Mutating a minibinder against NrdI

The target is protein NrdI from unclassified Caudoviricetes.

Target sequence: MKLLYFSLTGNSKKFAEKLDSSIVGEPIELNRDNCDDIKMDEEYVLVCGSYNTPHAIYNHVEKFFNNGNNLELCKGIIGSGNRNLNYQFLTTPKRLCSDFNLELIAGVELFGIKNEHLEVNKKLEELSNSSIIN

Starting minibinder: NLDVDDDVNIKVMRNLVKDYPSLVRRFDRIARRYRREFRRVRRRVRDEERREDLEERIERQFYRVLDMIVEEKLILEELQ

Predicted structure:
């Protein structure tokens, strides 16, 4: 199982780099320049930043999901957002999950805190073990 | 470890707002304020655990506030 991240400001990248690489390996960057070109050949989890303007992240992730089998291989989304947005916290990852029928595995703030990393690593390990069975 | 001049993420965020002079001015003012607070904690807080906790809190609040300036830029960009 692989880990992808879409990070406009580097916060989601910073979070992804702190996750246990023995579970998911080295994080792979998804961005506005390569979203049309990446075709996944194994299951993955996406770490996704959150900005309310669709042209920032949403539109590019949508293009990626429409490429090859990328949507089918997605095990879920981990959202990275800004709590200063209050009720709009994680709007982009939540909208992606709703529109593409995906699980929002977790929500963290920016590059995360220690407890958030621990919790996410546990969920990734569970998802990775489930993939082995199938 | 907050070093505005060497932090790649800070440079990325500043570059995203570079075409909006009022946002750049606010970004730079906020960055100077937080850099000063970070240095004060390093000089004055002797207990290592307490110092590291305060540095982490300052860093998180700093990124949270700068990230909101990026959000504002993205909104302005959409209106153009």
């Amino acid at each position: 199982m692989k880990l992808l991240y879409f990070s406009l400001t580097g916060n989601s990248k910073k979070f992804a780099e702190k996750l246990d690489s023995s579970i998911v390996g080295e994080p792979i960057e998804l961005n506005r320049d390569n979203c049309d070109d990446i075709k996944m050949d194994e299951e993955y989890v996406l770490v996704c930043g959150s900005y309310n303007t669709p042209h920032a992240i949403y539109n590019h992730v949508e293009k990626f999901f429409n490429n090859g089998n990328n949507l089918e291989l997605c095990k879920g989304i981990i959202g990275s957002g800004n709590r200063n947005l209050n009720y709009q916290f994680l709007t982009t990852p939540k909208r992606l999950c709703s529109d593409f029928n995906l699980e929002l595995i977790a929500g963290v703030e920016l590059f995360g805190i220690k407890n958030e990393h621990l919790e996410v690593n546990k969920k990734l390990e569970e998802l990775s073990n489930s993939s082995i069975i199938n | 470890n907050l070093d505005v001049d060497d932090d790649v993420n800070i440079k990325v965020m500043r570059n995203l707002v570079k075409d909006y002079p009022s946002l750049v001015r606010r970004f730079d003012r906020i960055a100077r304020r937080y850099r000063r607070e970070f240095r004060r904690v390093r000089r004055r807080v002797r207990d290592e655990e307490r110092r590291e906790d305060l540095e982490e809190r300052i860093e998180r609040q700093f990124y949270r506030v700068l990230d909101m300036i990026v959000e504002e830029k993205l909104i302005l960009e959409e209106l153009q």

All structures here are computed, as is every verdict on whether a mutation strengthens, weakens or maintains binding; nothing is measured.

The first mutant combines R64E and E78N and is predicted to impair binding. On the binder's third helix, R64 forms a salt bridge with target E109. Glutamate gains a hydrogen bond to target N84 but puts a negative charge beside E109, a plausible source of the loss. Position 78 also shifts from target T53 to H55, so neither mutation can be blamed alone. The starting design remains the template, the best design so far, on which the next mutant is built.

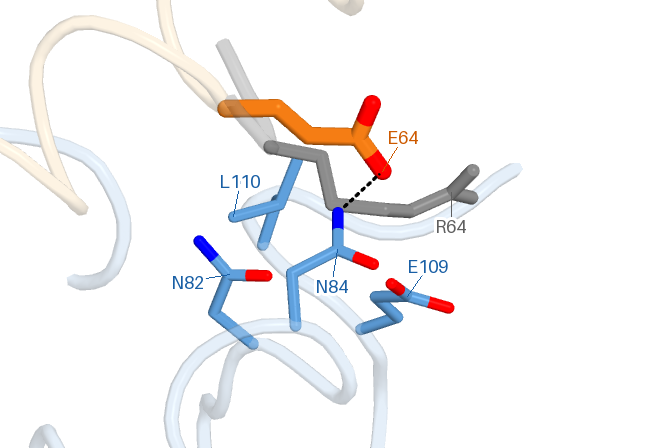
R64E beside target N82, N84, E109 and L110, with the old side chain gray, the new one orange and target residues blue. In every panel, a dashed line is a polar contact in that particular model; some don't hold up in repeat predictions, and the text doesn't count them.

E59Q is predicted to improve binding. This third-helix position gives up a salt bridge with target K14 but still rests against target F111, and binder N9 gains a hydrogen bond to target N11. A neutral amide may suit the aromatic neighbor better than a charge does. This mutant becomes the template.

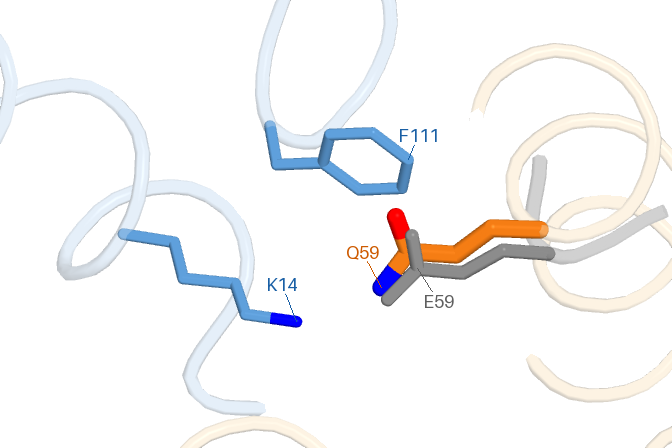
E59Q with target K14 and F111.

Together, N9K, Q59E and E71Q are predicted to be damaging. K9, on the binder's first helix, brings a positive charge close to target K14, while binder Q71 hydrogen-bonds to the target backbone at S50 instead of N52. Q59E undoes the previous gain and probably contributes, even though it restores a salt bridge.

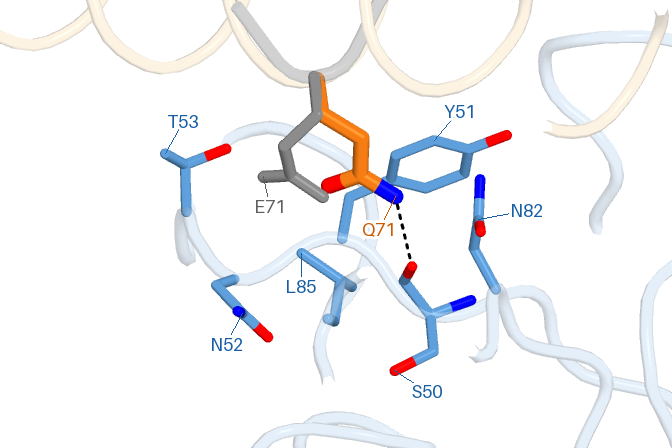
E71Q with target S50, Y51, N52 and L85.

Y63F is predicted to be tolerated, with no clear gain, so the template stays. Both rings lie against target F111, which suggests that the aromatic surface does the work and the tyrosine hydroxyl is dispensable.

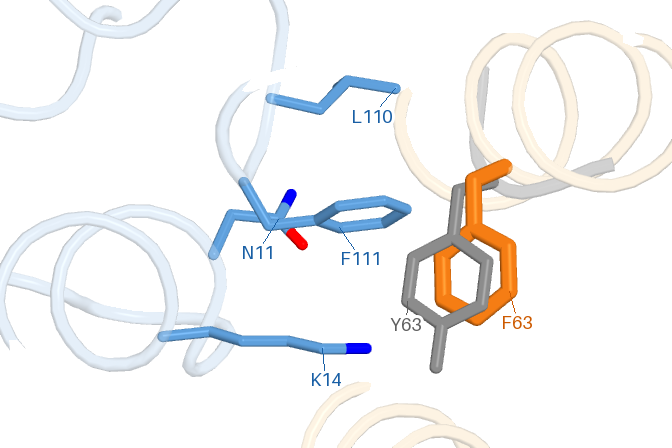
Y63F with target N11, K14, L110 and F111.

Pairing Q59Y with R64N is predicted to impair binding severely. Binder Y59 still meets target F111, but binder Y63 loses that contact and hydrogen-bonds to target T9 and N11. At position 64, the salt bridge to target E109 becomes a hydrogen bond, although binder R60 picks up a bridge to the same glutamate. Disturbed aromatic packing, the missing arginine or both could be responsible.

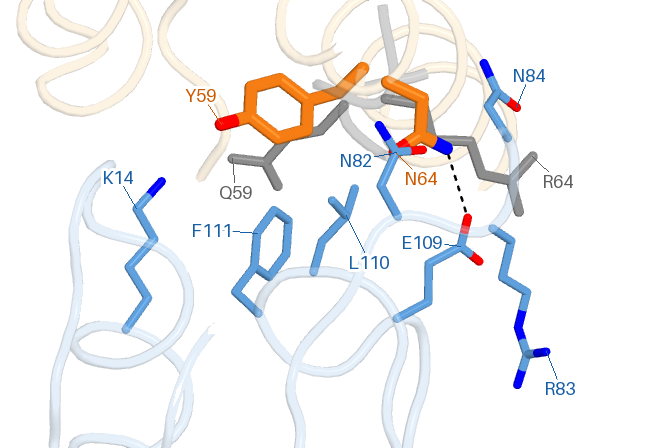
R64N and Q59Y with target N82, N84, E109 and F111.

E56K is predicted to be highly damaging. Binder E56 only grazes target G112, I113 and K114, yet the mutant cannot be placed reliably on the target. Reversing the charge near K114 may create repulsion, but there are no dependable new contacts to check this against.

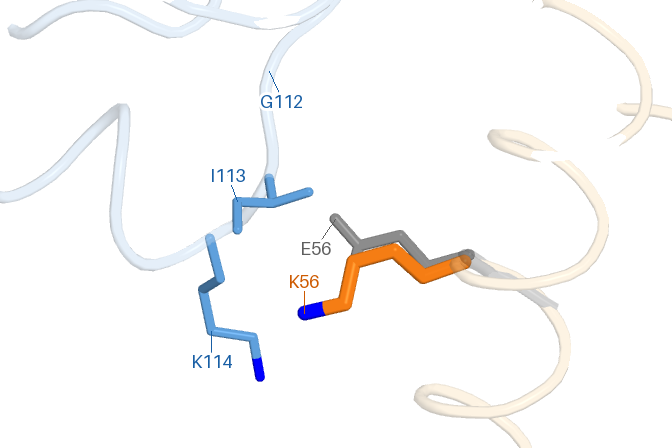
E56K laid onto the template's pose, near target G112, I113 and K114.

R60Q with E78A is predicted to leave binding about the same and is not carried forward. Binder R60 leans on target E109 and I113, whereas glutamine hydrogen-bonds to E109. Alanine at 78 largely gives up a contact with target H55. Neither original charge appears essential.

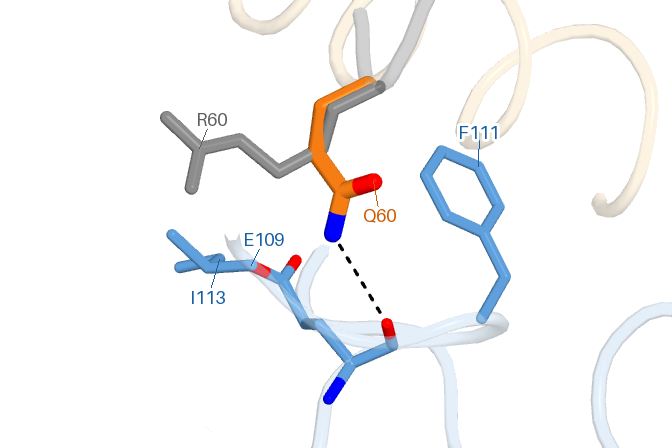
R60Q with target E109, F111 and I113.

The combination of D5S, D67Q and E71K is predicted to impair binding greatly, and it yields no trustworthy model of the complex. In the template, D5 is peripheral, but D67 hydrogen-bonds to target Y51 and N82, and E71 contacts Y51 and the backbone of target N52. Changing both acids around Y51 may dismantle this network, though the mutations' separate effects are unknown.

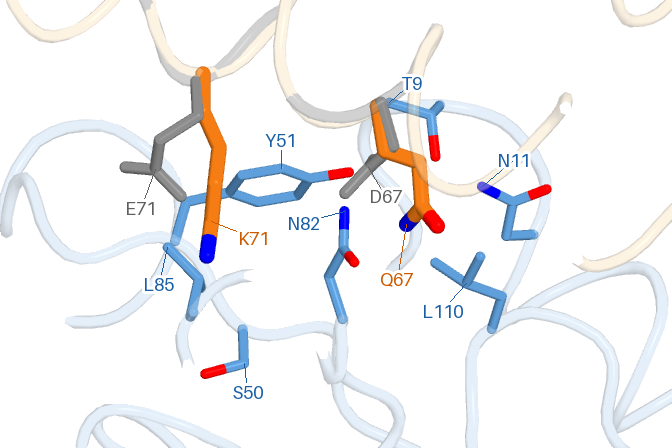
D67Q and E71K laid onto the template's pose, near target Y51, N82, L85 and L110.

D5E, L16Y and M68F are together predicted to be very damaging. Binder L16 normally sits against target L8 and T9, and binder M68 against target N82, N84 and L85. Rigid aromatic rings may fit poorly where these aliphatic chains lie, but the mutant's placement is too uncertain to identify a culprit.

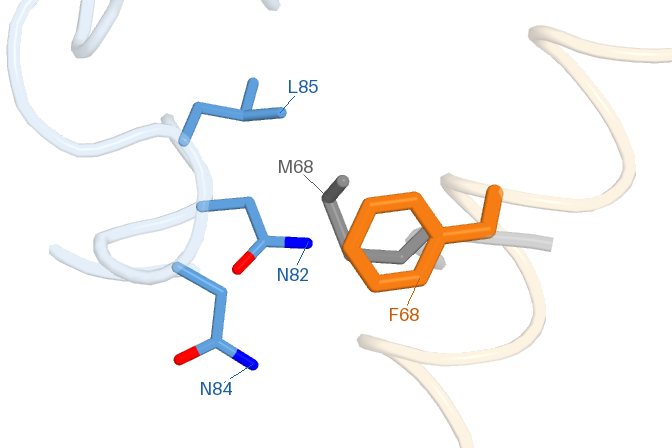
M68F with target N82, N84 and L85.

A mutant carrying E56F, L74F and E78R is predicted to impair binding sharply, again without a reliable bound arrangement. Phenylalanine could crowd the space that binder L74 fills among target L8, Y51 and A56. The mutant also removes the acid near target K114 and reverses the charge beside target H55, so several explanations remain open.

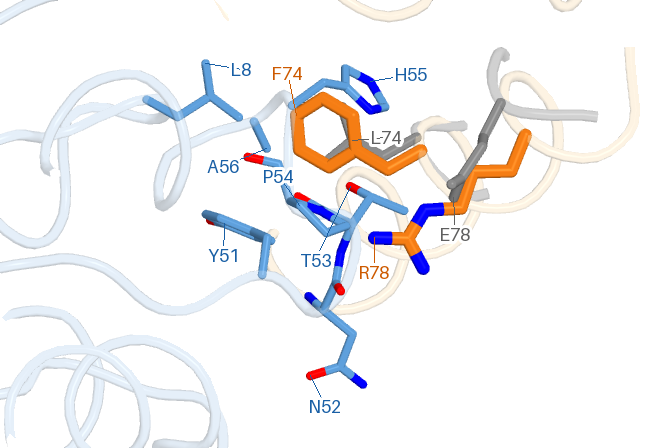
L74F and E78R laid onto the template's pose, near target L8, Y51, H55 and A56.

D67T is predicted to be strongly damaging. Threonine touches target T9 and L110 and hydrogen-bonds to target N11, but the aspartate's bonds to target Y51 and N82 disappear. Because this mutation comes alone, it shows that position 67 matters in the model. A compact carboxylate can accept hydrogen bonds from both partners, and the new contacts apparently cannot compensate.

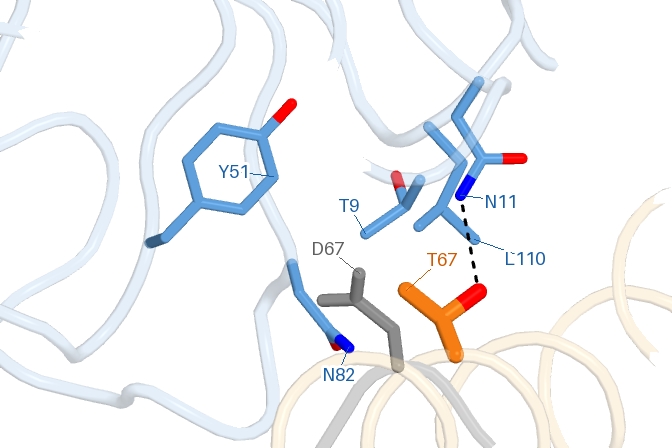
D67T with target T9, N11, Y51, N82 and L110.

N9Q is predicted to be advantageous. Glutamine keeps the contact with target G10 and the hydrogen bond to target N11, and adds a bond to the backbone of target T9. Binder D67 also gains a bond to T9. One extra methylene probably gives the amide the reach to engage this loop more fully. The template now carries E59Q and N9Q.

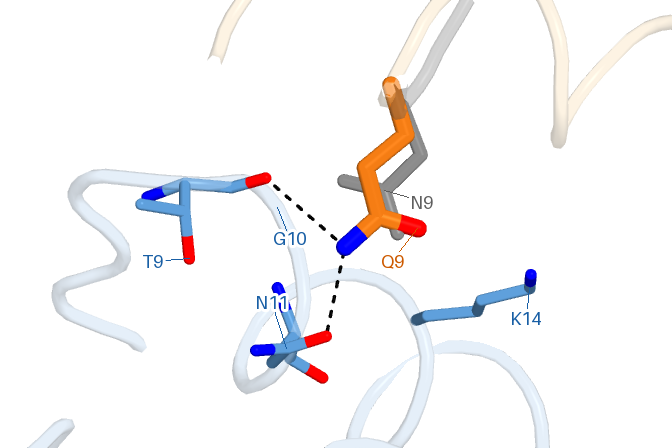
N9Q with target T9, G10, N11 and K14.

E56V is predicted to impair binding substantially. Valine makes fuller contact with target I113 than glutamate does, yet binder M13, D67 and V70 all lose interactions with target T9. The local contacts do not explain that distant change. Alongside E56K, the result suggests that the acid at 56 matters more than its sparse contacts imply.

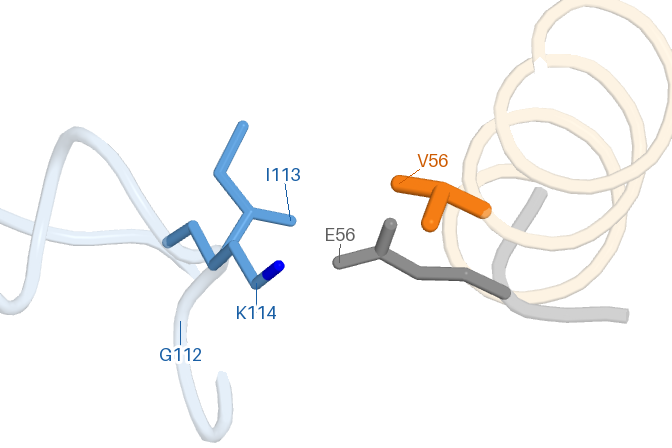
E56V with target G112, I113 and K114.

E78Q is predicted to be neutral, and the template is unchanged. Either side chain rests on target T53, and binder L74 adds a contact with target H55 without evident benefit. This end of the third helix seems not to need a negative charge.

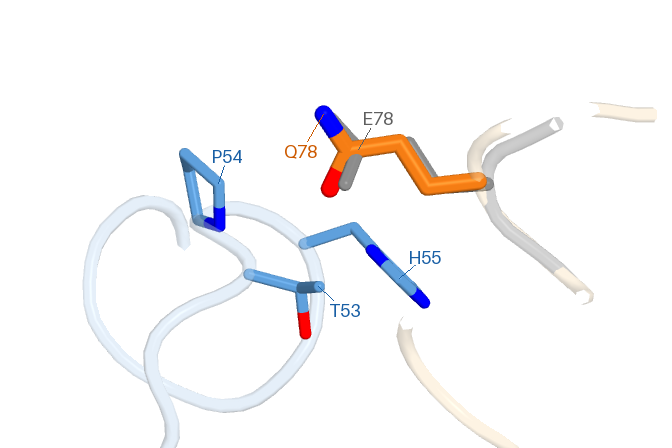
E78Q with target T53, P54 and H55.

L16V is predicted to be tolerated, without improving on the template. The shorter side chain pulls back from target L8 and T9, and binder D67 loses its bond to T9. Binder V70 gains a contact with target Y51, which may offset these losses. Leucine is retained.

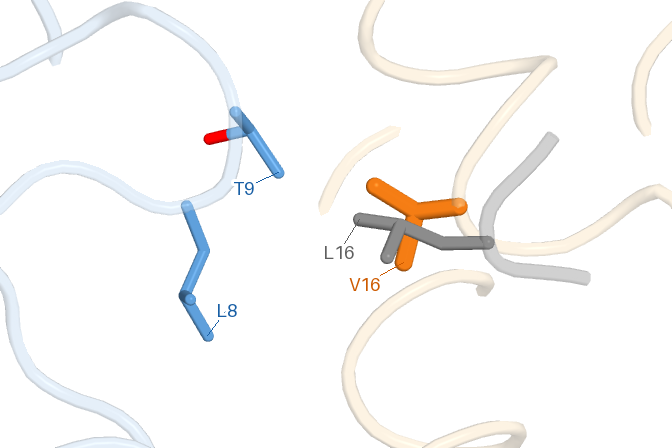
L16V with target L8 and T9.

R60V and E71N together are predicted to improve binding. In the current template, R60 forms a salt bridge with target E109 and hydrogen-bonds to the target backbone at E109 and G112. Valine trades these for nonpolar contact with target F111 and I113. Binder N71 keeps the contact with target Y51 and the backbone bond to target N52, and now also nestles against N52, as does binder I75. Binder E56 gains a bond to the backbone of target K114. Shorter side chains may let the helix seat more snugly, but the credit cannot be divided. Both mutations enter the template.

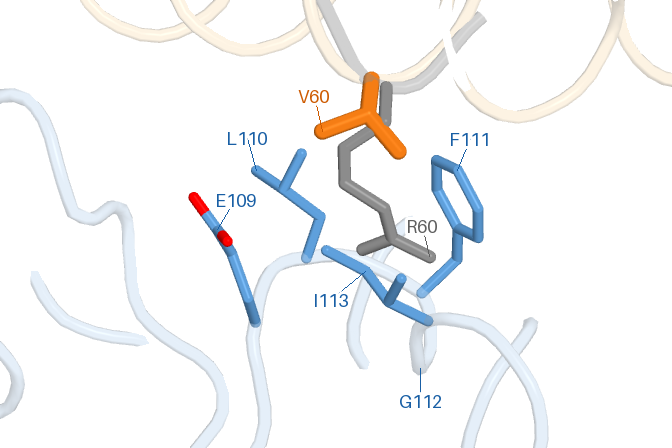
R60V with target E109, F111, G112 and I113.

D5V is predicted to make little difference to binding and is not kept. Binder D5 only brushes target K14, and valine has no lasting target contact. Neighboring binder D6 forms a salt bridge with K14, perhaps balancing the contacts lost between binder V12 and target T9 and between binder V60 and target F111.

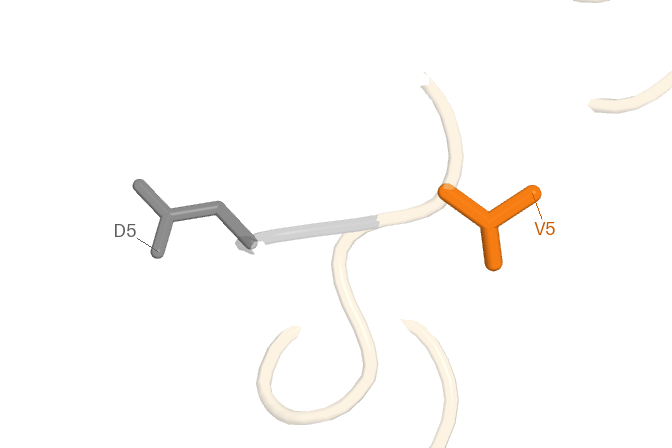
D5V, with the old binder laid onto the new pose and no target residue near enough to draw.

The combination of V41I, Q61R and E78A is predicted to be advantageous. Binder positions 41, on the second helix, and 61, on the third, make no persistent target contact before or after. Alanine at 78 stays against target T53 but releases target H55, which binder L74 now touches. These contacts do not readily explain the gain; helix stability, internal packing or a less negative overall charge could contribute. All three mutations are kept.

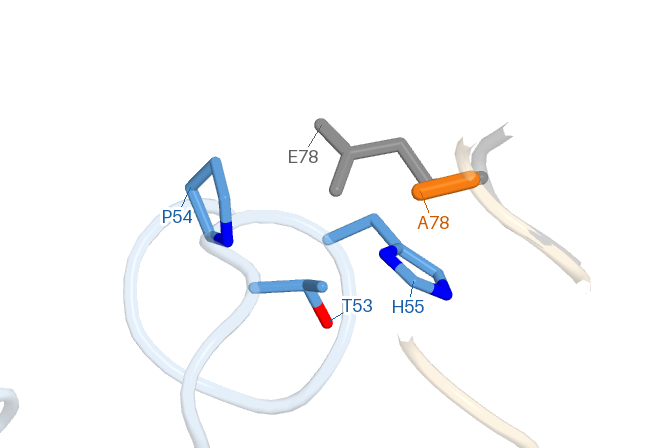
E78A with target T53, P54 and H55.

This mutant is the best design overall. It carries N9Q, V41I, E59Q, R60V, Q61R, E71N and E78A, has a confidently modelled interface, and is predicted to bind far better than the starting design.

Final sequence: NLDVDDDVQIKVMRNLVKDYPSLVRRFDRIARRYRREFRRIRRRVRDEERREDLEERIQVRFYRVLDMIVNEKLILEALQ

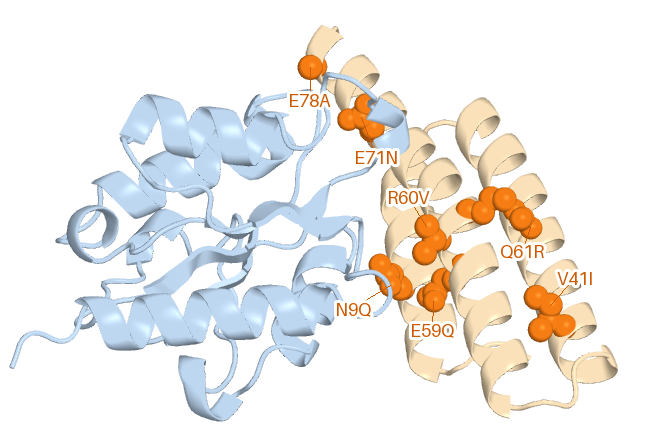
The final complex, with the target pale blue, the binder pale orange and side chains that differ from the start as orange spheres.

The predictions favor a binder whose third helix carries most of the interface, supported by the first helix along target L8 to K14. They favor aspartate at binder position 67 to link target Y51 and N82, glutamate at 56 near target K114, and glutamine at 9 to reach target T9 and N11. Around target F111, they favor neutral glutamine at 59 and accept either tyrosine or phenylalanine at 63. Valine at 60 and asparagine at 71 are favored as a pair. Evidence from combined mutations also supports keeping binder R64 opposite target E109, and the aliphatic binder residues M68 and L74 against target L85 and Y51, respectively.

Binder positions 5, 16 and 78 allow more freedom, accepting valine at the first two and glutamine or alanine at the last. The clearest changes to avoid are those that remove the acids at 56 and 67. Less certainly, the predictions also disfavor lysine at 9 or 71 and bulky aromatic rings at 16, 59, 68 or 74.